Target, the acyl-coenzyme A thioesterase THEM4 from Enterobacterales: MSPPNSSLIKGASFPPWRHIMNSLYTETKKIHAQCIACGEPAEGQLALGLVFREMANGAVTTDFLVTPEHQGYPGLLHGGLISTLLDATMTNCLFSRGIHALTVELLVRFSTPIPVGSYLSITSWVLSQRKNIFRLESTICFRGELKHLARATAKFMAVPQAFFYQK

Starting design, a 67-residue minibinder: QEEKEEEEEKEYEELFRLFMKLYRKFVDAIDNNDDDDDDDDEIIDEYFDEYEDEWDYAEELAERLDQ

This is the structural model for those sequences.
Amino acid sequence: MSPPNSSLIKGASFPPWRHIMNSLYTETKKIHAQCIACGEPAEGQLALGLVFREMANGAVTTDFLVTPEHQGYPGLLHGGLISTLLDATMTNCLFSRGIHALTVELLVRFSTPIPVGSYLSITSWVLSQRKNIFRLESTICFRGELKHLARATAKFMAVPQAFFYQK
Amino acid sequence: QEEKEEEEEKEYEELFRLFMKLYRKFVDAIDNNDDDDDDDDEIIDEYFDEYEDEWDYAEELAERLDQ
Repeated sequence: MSPPNSSLIKGASFPPWRHIMNSLYTETKKIHAQCIACGEPAEGQLALGLVFREMANGAVTTDFLVTPEHQGYPGLLHGGLISTLLDATMTNCLFSRGIHALTVELLVRFSTPIPVGSYLSITSWVLSQRKNIFRLESTICFRGELKHLARATAKFMAVPQAFFYQK
Repeated sequence: QEEKEEEEEKEYEELFRLFMKLYRKFVDAIDNNDDDDDDDDEIIDEYFDEYEDEWDYAEELAERLDQ
């Protein structure tokens, strides 16, 4: 959490998640139009349909309803999708700052199995930047609660947009 | 016109290869220094000192292509 003196609650999808993402975010995110996590849903494809909000402190948050389509073991959210939620939220935090980046390292701690039917809040923020390397953290809570169900830290390497285009 | 398009395609391919190399070298730097806790900042500084010229070239190439 960027402001260490702030309540941990800021990351828990409270009213600040209603902030409209800026035009820089919208422009930067376009490259993920077909992203499985935050791209537009396509018929017959798994698409998480995540929509993000920026908080006043610069953190980025999204809500997510777990349905049976997301399960791994019966009744439980797939661990790979948990990791996807954490990574996508951090990636969109970088988009809000105009940054495209590749994930170099993602370290995930799974603290509490998450049942199908859960309504989650995923929040991320920048821990540090040095040169083109960004370190971020992300957490998953039940919406409205403070206990971390899962948590990640990650290193991202910023790359220019041209890296992703080929004509 | 066709010659211009072929030149851009070569430059995009070069950019892709260069950033893939730079990416892999950074991963190597992290992996080779996993003992103890050399500060991540120190690892990052040493990596960028070593690859500064390549990063500068890659960024200049990317700026030309983003016109």

The site on the target combined a nonpolar patch of strand residues (Leu102, Val104, Ile133, Met157), several basic side chains (Arg130, Arg135, Lys155) and a loop and helix stretch from Val159 to Lys167. The binder lay against it with two helices. Residues numbered above 100 here belong to the target, and the rest to the binder. Every structure and every verdict on binding came from computation, with no experiment behind it. Each mutant was made from the best design so far, the incumbent, and compared with it.

Y47E+D66F changed two residues in the binder's second helix: Tyr47, which rested on the target's Met157, and Asp66, which only grazed Ala162. The mutant was a far poorer predicted binder and could not be placed reliably on the target. A carboxylate beside nonpolar Met157 may have been costly, though the two replacements were not separated.

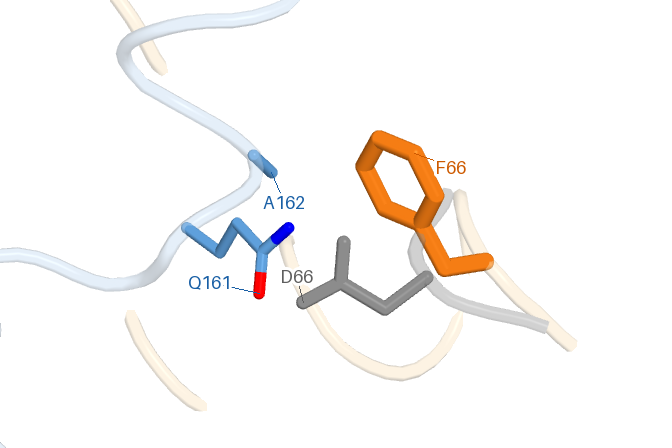
D66F near target Gln161 and Ala162, with the old side chain in gray, the new one in orange and the target's residues in blue. Each close-up shows one of several predicted models, with close polar atoms joined by dashes; the discussion ignores those that don't recur across predictions.

In the first helix, F16H+F26L replaced Phe16, which lay against Phe163, and Phe26, which covered Val104, Ile133 and Met157. This was a better predicted binder and became the incumbent. His16 stayed on Phe163, while Leu26 kept Ile133 and Met157. Elsewhere, Tyr47 left Met157, and Asp40 lost its salt bridge to Arg135 and sat close to the like-charged Glu105. These contacts did not explain the gain.

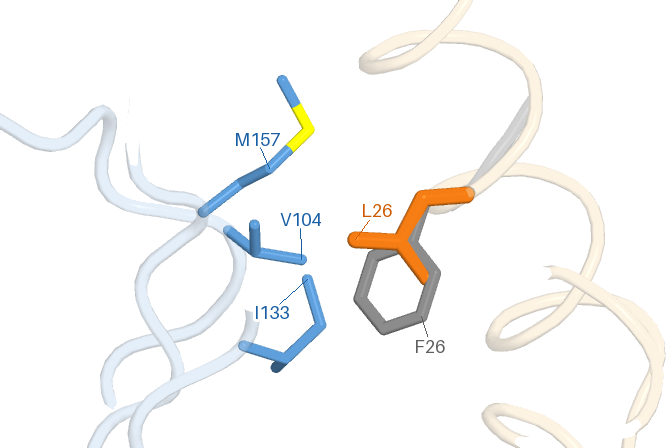
F26L beside target Val104, Ile133 and Met157.

Y12E+M20I+D40V+A62N involved both helices. Tyr12 had touched Ala162 and Tyr165, Met20 had met Phe163, Asp40 had formed a salt bridge with Lys155, and Ala62 had sat on Pro160. A far poorer predicted binder resulted. Ile20 and Asn62 kept the same partners, but Glu12 held only Tyr165, and Val40 lay against Arg135 and Lys155 with no charge to offer them. Losing the ring at 12 or the polar group at 40 could have been responsible.

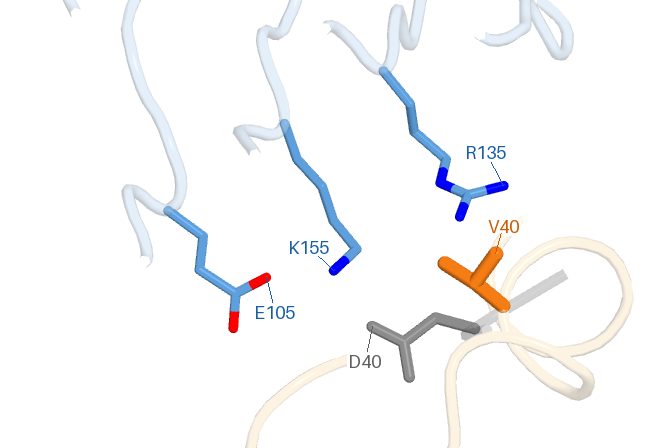
D40V among target Glu105, Arg135 and Lys155.

Y23V+E59N altered two hydrogen-bonding residues. Tyr23 bonded to the backbone of Thr103 while touching Leu102, Val104 and Met157, and Glu59 bonded to Asn132. The pair gave a much poorer predicted binder. Val23 reached only Met157, and Asn59 made no lasting contact. Valine is short and has no side-chain donor, so it probably could neither fill the space nor serve the Thr103 backbone.

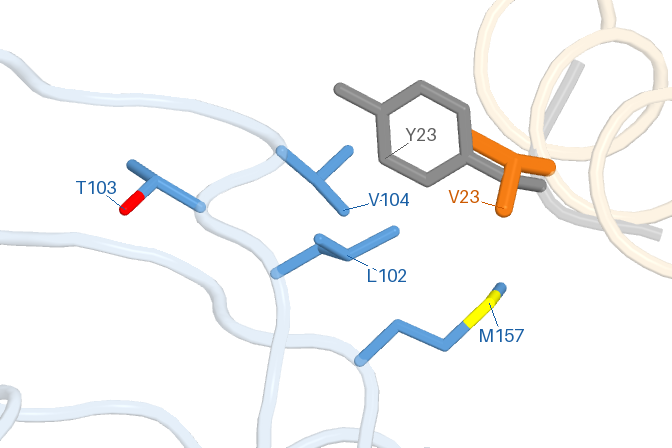
Y23V with target Leu102, Thr103, Val104 and Met157.

D41L+W55R exchanged Asp41, a salt-bridge partner of Arg130, and Trp55, which leaned on Asn132 and Met157. The mutant was a poorer predicted binder. Leu41 still touched Arg130 without the charge pairing. Arg55 hydrogen-bonded to Asn132 but left Met157, and Glu59 lost its own bond to Asn132. The new polar contact apparently did not repay those losses.

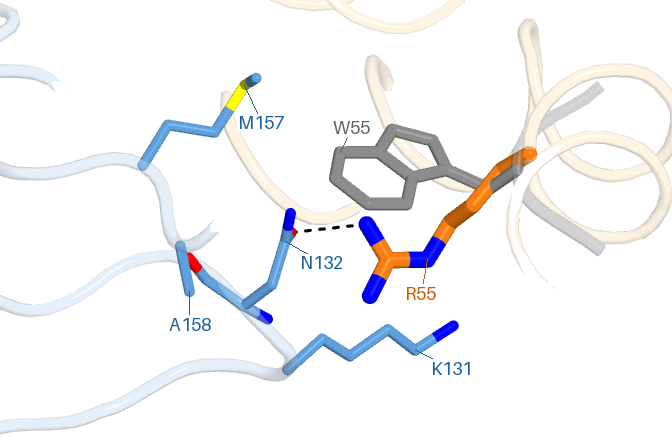
W55R near target Lys131, Asn132, Met157 and Ala158.

F19Y+Y23H+D38L+D39T spanned the first helix and the binder's loop. Phe19 had nestled against Val159, Pro160 and Phe163, and Tyr23 had occupied the nonpolar patch, bonded to Thr103. The backbone of Asp38 had bonded to Lys155, while Asp39 had no regular partner. This proved a better predicted binder, and all four replacements were carried forward. Tyr19 kept the same neighbors, and His23 retained Leu102, Met157 and the Thr103 bond but released Val104. Neither new loop residue engaged the target. However, Leu22 now reached Met157, Ile30 reached Lys155 and Asp40 regained Arg135, clear of Glu105, although Leu26 left Met157. A more favorable seating of the helices may have accounted for the gain.

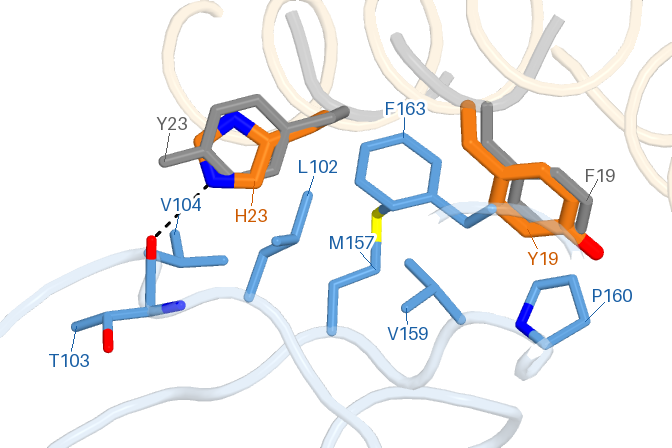
F19Y+Y23H against target Leu102, Thr103, Val104, Met157, Val159, Pro160 and Phe163.

Y19R+D45A replaced the ring lying on Val159, Pro160 and Phe163, along with an aspartate paired with Arg130. It was a far poorer predicted binder, and no trustworthy bound arrangement emerged. Charged arginine likely suited those nonpolar neighbors badly, and removing the salt bridge may have added to the cost.

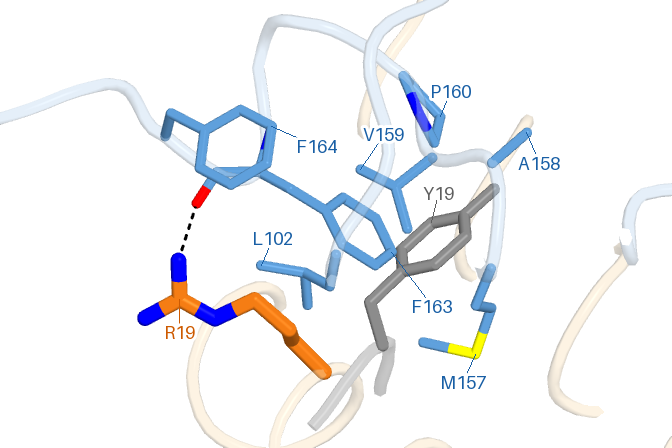
Y19R near target Val159, Pro160 and Phe163.

Y19P+M20Q changed the same tyrosine together with Met20, its neighbor on Phe163. The result was a much poorer predicted binder. Pro19 touched only Phe163, Gln20 had no settled contact, and Tyr12 and His16 lost their packing, despite new hydrogen bonds from His16 and Asp66 to Tyr165. Proline lacks the backbone NH that a helix relies on, so it may have distorted this stretch as well as removing the ring.

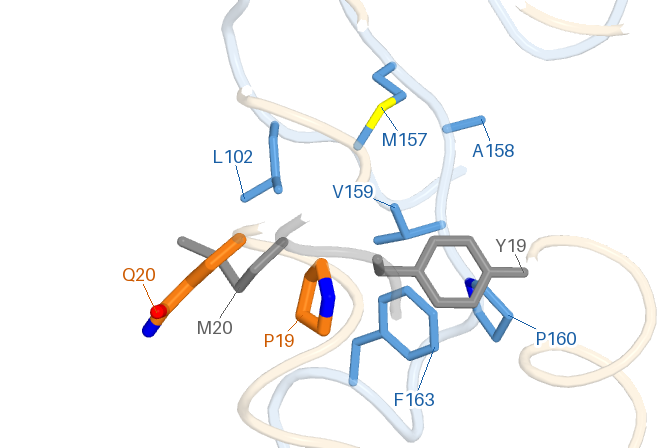
Y19P+M20Q beside target Met157, Val159, Pro160 and Phe163.

Before L22M+H23K+D40S+E59Q, Leu22 touched Met157, and His23 met Leu102, Met157 and the Thr103 backbone. Asp40 bridged Arg135 and Lys155, and Glu59 bonded to Asn132. The mutant was about equal as a predicted binder, so the incumbent stayed. Met22 kept Met157, while Lys23 preserved the histidine's contacts and added Val104, suggesting that a long chain tipped with a donor could stand in for a ring. Ser40 hydrogen-bonded to Lys155, and Gln59 let go of Asn132. Either the two acids were dispensable or gains offset their loss.

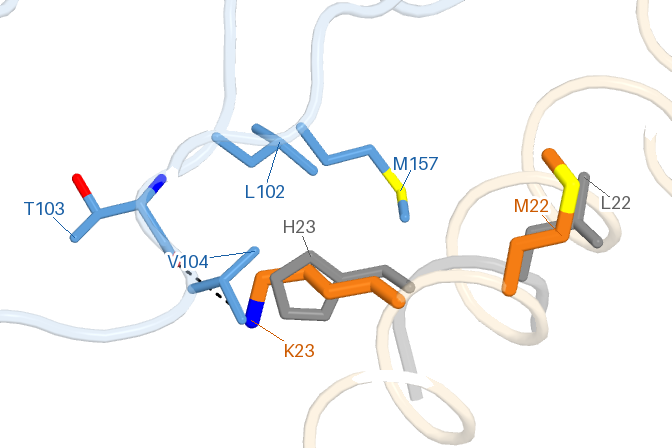
H23K+L22M with target Leu102, Thr103, Val104 and Met157.

I44W+Y47L enlarged Ile44, which sat against Arg130 and Ile133, and shortened Tyr47, by then only brushing Met157. This made a poorer predicted binder. Trp44 added Lys155 to its partners and Leu47 had none, while Leu22 slipped off Met157, Ile30 off Lys155 and Phe48 off Asn132. The bulky indole may have gained its reach at the expense of nearby packing.

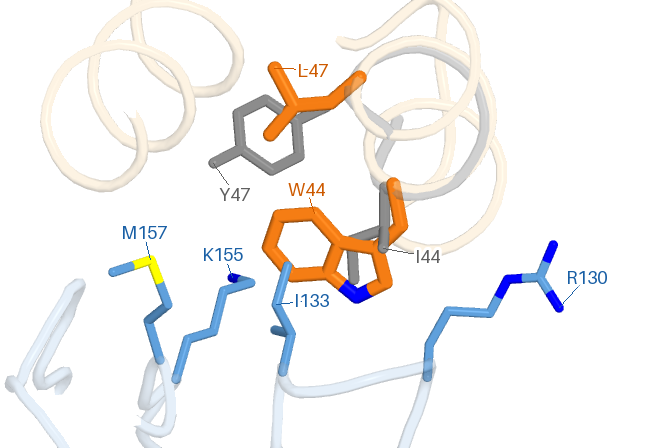
I44W+Y47L near target Arg130, Ile133, Lys155 and Met157.

L15Y+H23N affected Leu15, in contact with Ala162, and His23, which touched Leu102 and Met157 and bonded to Thr103. The mutant came out a far poorer predicted binder, with no dependable position on the target. Asparagine can donate a hydrogen bond but perhaps lacked the reach of tyrosine, histidine or lysine. Crowding by Tyr15 was also possible.

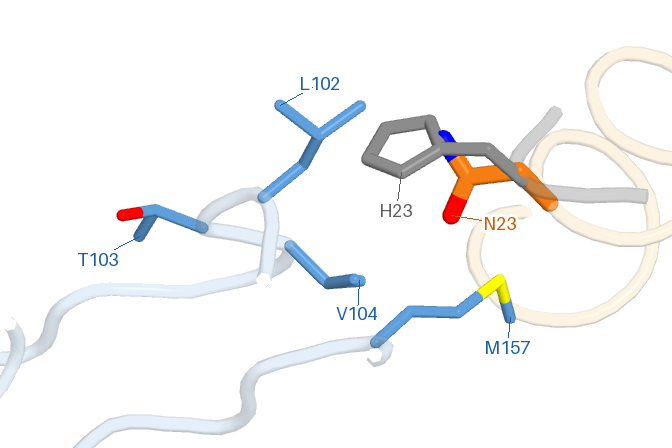
H23N beside target Leu102, Thr103, Val104 and Met157.

L26D+I30D put aspartates in place of Leu26, then on Val104 and Ile133, and Ile30, on Lys155. It was a much poorer predicted binder, and its placement was uncertain. Any attraction to Lys155 was probably outweighed by the cost of stripping water from a carboxylate beside the nonpolar strand residues.

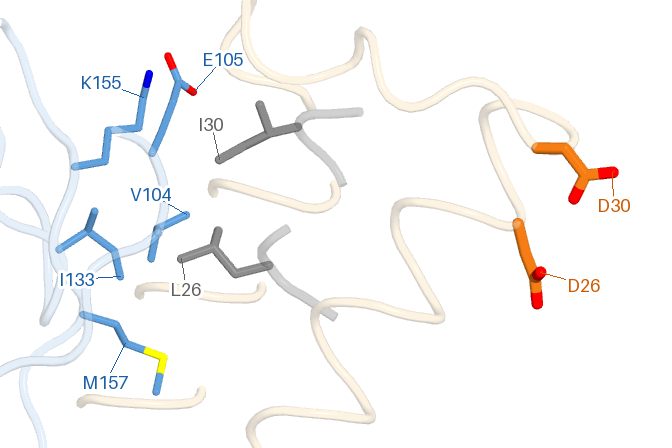
L26D+I30D overlaid on the incumbent's pose, with target Val104, Glu105, Ile133, Lys155 and Met157.

In Y19K+D41A, lysine took the tyrosine's place on Val159, Pro160 and Phe163, and alanine replaced an acid paired with Arg130. The outcome was a far poorer predicted binder that lacked a convincing bound structure. As with arginine, a flexible cation at 19 seemed a bad substitute for a ring, although both mutants also removed a partner of Arg130.

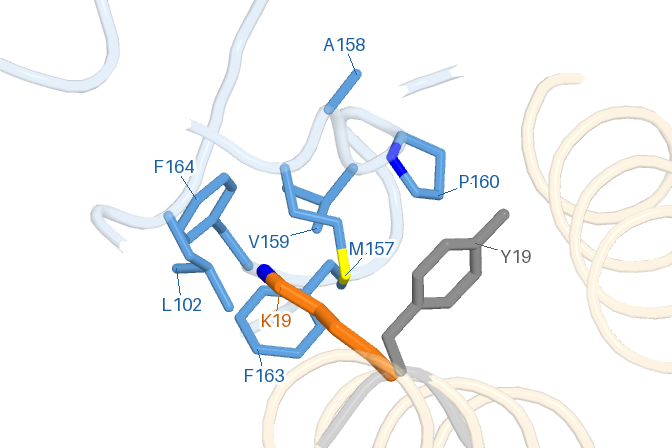
Y19K overlaid on the incumbent's pose, near target Val159, Pro160 and Phe163.

I30F+D36G changed Ile30, which touched Lys155, and Asp36, a loop residue with no persistent target contact. This mutant was a better predicted binder and took over as incumbent. Phe30 stayed on Lys155, Gly36 remained unengaged, and Leu26 traded Val104 for Met157. The ring may have offered a broader face to the lysine's hydrocarbon stem, or glycine may have relaxed the loop.

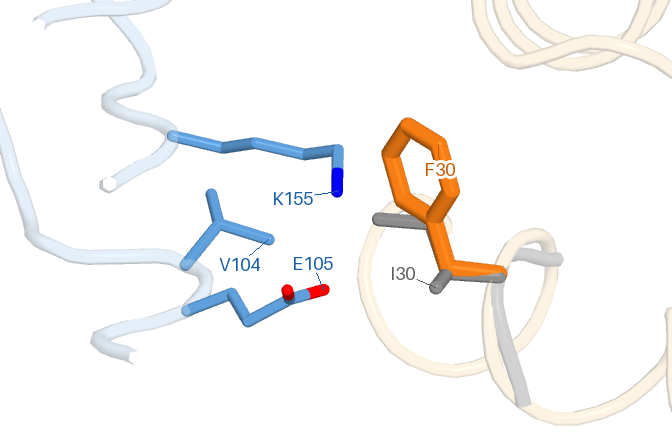
I30F with target Val104, Glu105 and Lys155.

L26Y+D66V replaced Leu26, now on Ile133 and Met157, and Asp66, at the fringe of Ala162. A far poorer predicted binder followed. Tyr26 added Val104 and Val66 found no partner, but His23 lost both Leu102 and its Thr103 bond, and Phe30 left Lys155. Phenylalanine had fitted at 26 in the starting design, so the added hydroxyl, or a ring amid the changed neighbors, may have caused crowding.

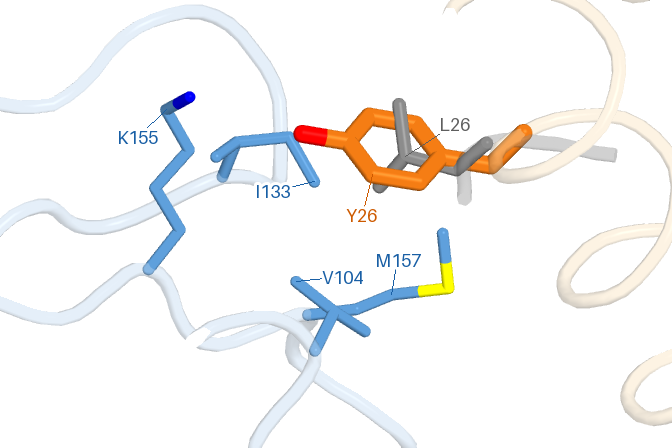
L26Y among target Val104, Ile133, Lys155 and Met157.

D41N+F48Y neutralized Asp41, salt-bridged to Arg130, and added a hydroxyl to Phe48, which lay on Lys131, Asn132 and Ile133. As a predicted binder it was roughly level with the incumbent and was not kept. Asn41 still touched Arg130, and Tyr48 hydrogen-bonded to the backbone and side chain of Asn132. Those bonds may have balanced the missing salt bridge, or neither change mattered much.

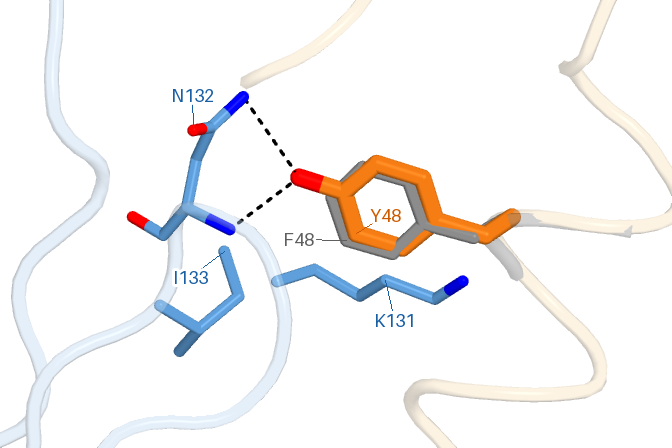
F48Y against target Lys131, Asn132 and Ile133.

Y12R+F30I replaced Tyr12, on Ala162 and Tyr165, and returned Phe30, on Lys155, to isoleucine. The mutant was a poorer predicted binder. Arg12 kept only Tyr165, as glutamate had. Ile30 still met Lys155, and Leu26 shifted back from Met157 to Val104. The result was consistent with a preference for rings at both positions, without showing which counted more.

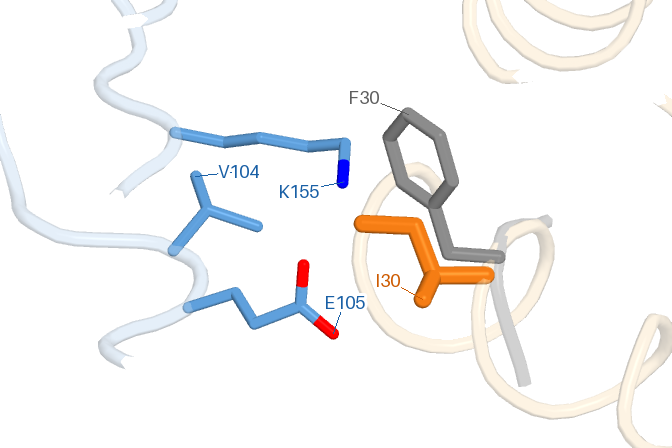
F30I near target Val104, Glu105 and Lys155.

E9A+I44V trimmed Glu9, which formed a salt bridge with Lys167, and Ile44, which touched Arg130 and Ile133. It was a comparable predicted binder, leaving the incumbent in place. Ala9 no longer reached the target, whereas Val44 kept both partners and added Lys131. The outlying salt bridge probably contributed little, and a smaller branched side chain seemed sufficient at 44.

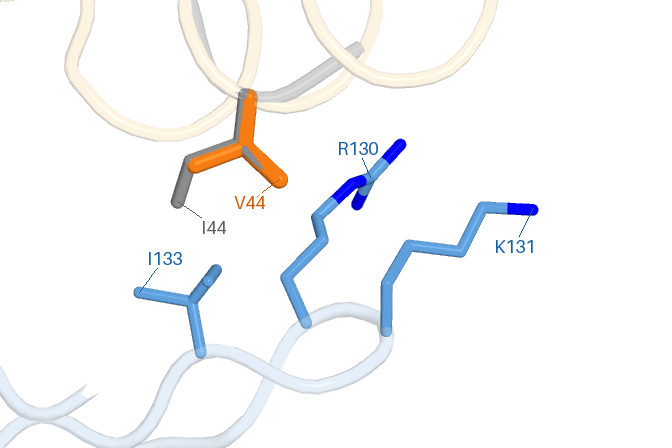
I44V beside target Arg130, Lys131 and Ile133.

The best design overall carried F16H+F19Y+Y23H+F26L+I30F+D36G+D38L+D39T. It was a far better predicted binder than the start, with a confidently modelled interface.

Final sequence: QEEKEEEEEKEYEELHRLYMKLHRKLVDAFDNNDDGDLTDDEIIDEYFDEYEDEWDYAEELAERLDQ

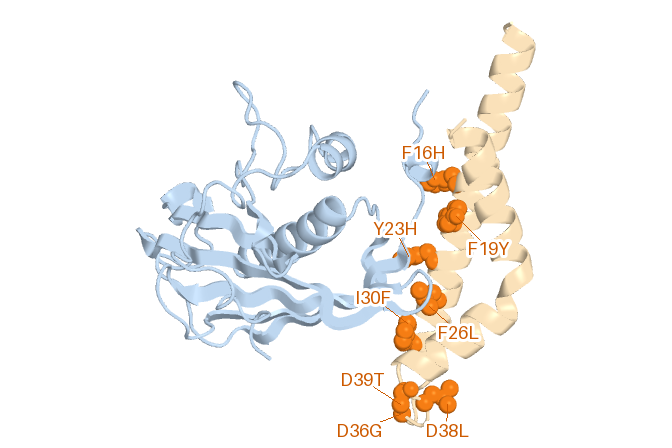
The whole final complex, with the target in pale blue, the binder in pale orange and the side chains that differ from the start as orange spheres.

Because replacements always came in groups, the preferences at single positions remained inferences. The predictions favored a first helix that covered the target's nonpolar surface. That meant an aromatic ring at binder position 19 against Val159, Pro160 and Phe163, supported by Tyr12, Leu15, His16 and Met20 around Ala162, Phe163 and Tyr165. At 23 they favored a donor long enough to reach the Thr103 backbone, as histidine, tyrosine and lysine did. Leucine at 26 on Ile133 and Met157 and phenylalanine at 30 on Lys155 completed that face.

On the second helix, the favored designs had a modest branched residue at 44, aromatics at 48 and 55 around Asn132, and acids at 40, 41 and 45 facing Arg130, Arg135 and Lys155, though neutral polar residues were tolerated at 40 and 41. The predictions argued against charge at 12, 19 or 26, proline at 19, short side chains at 23, tyrosine at 26 and tryptophan at 44.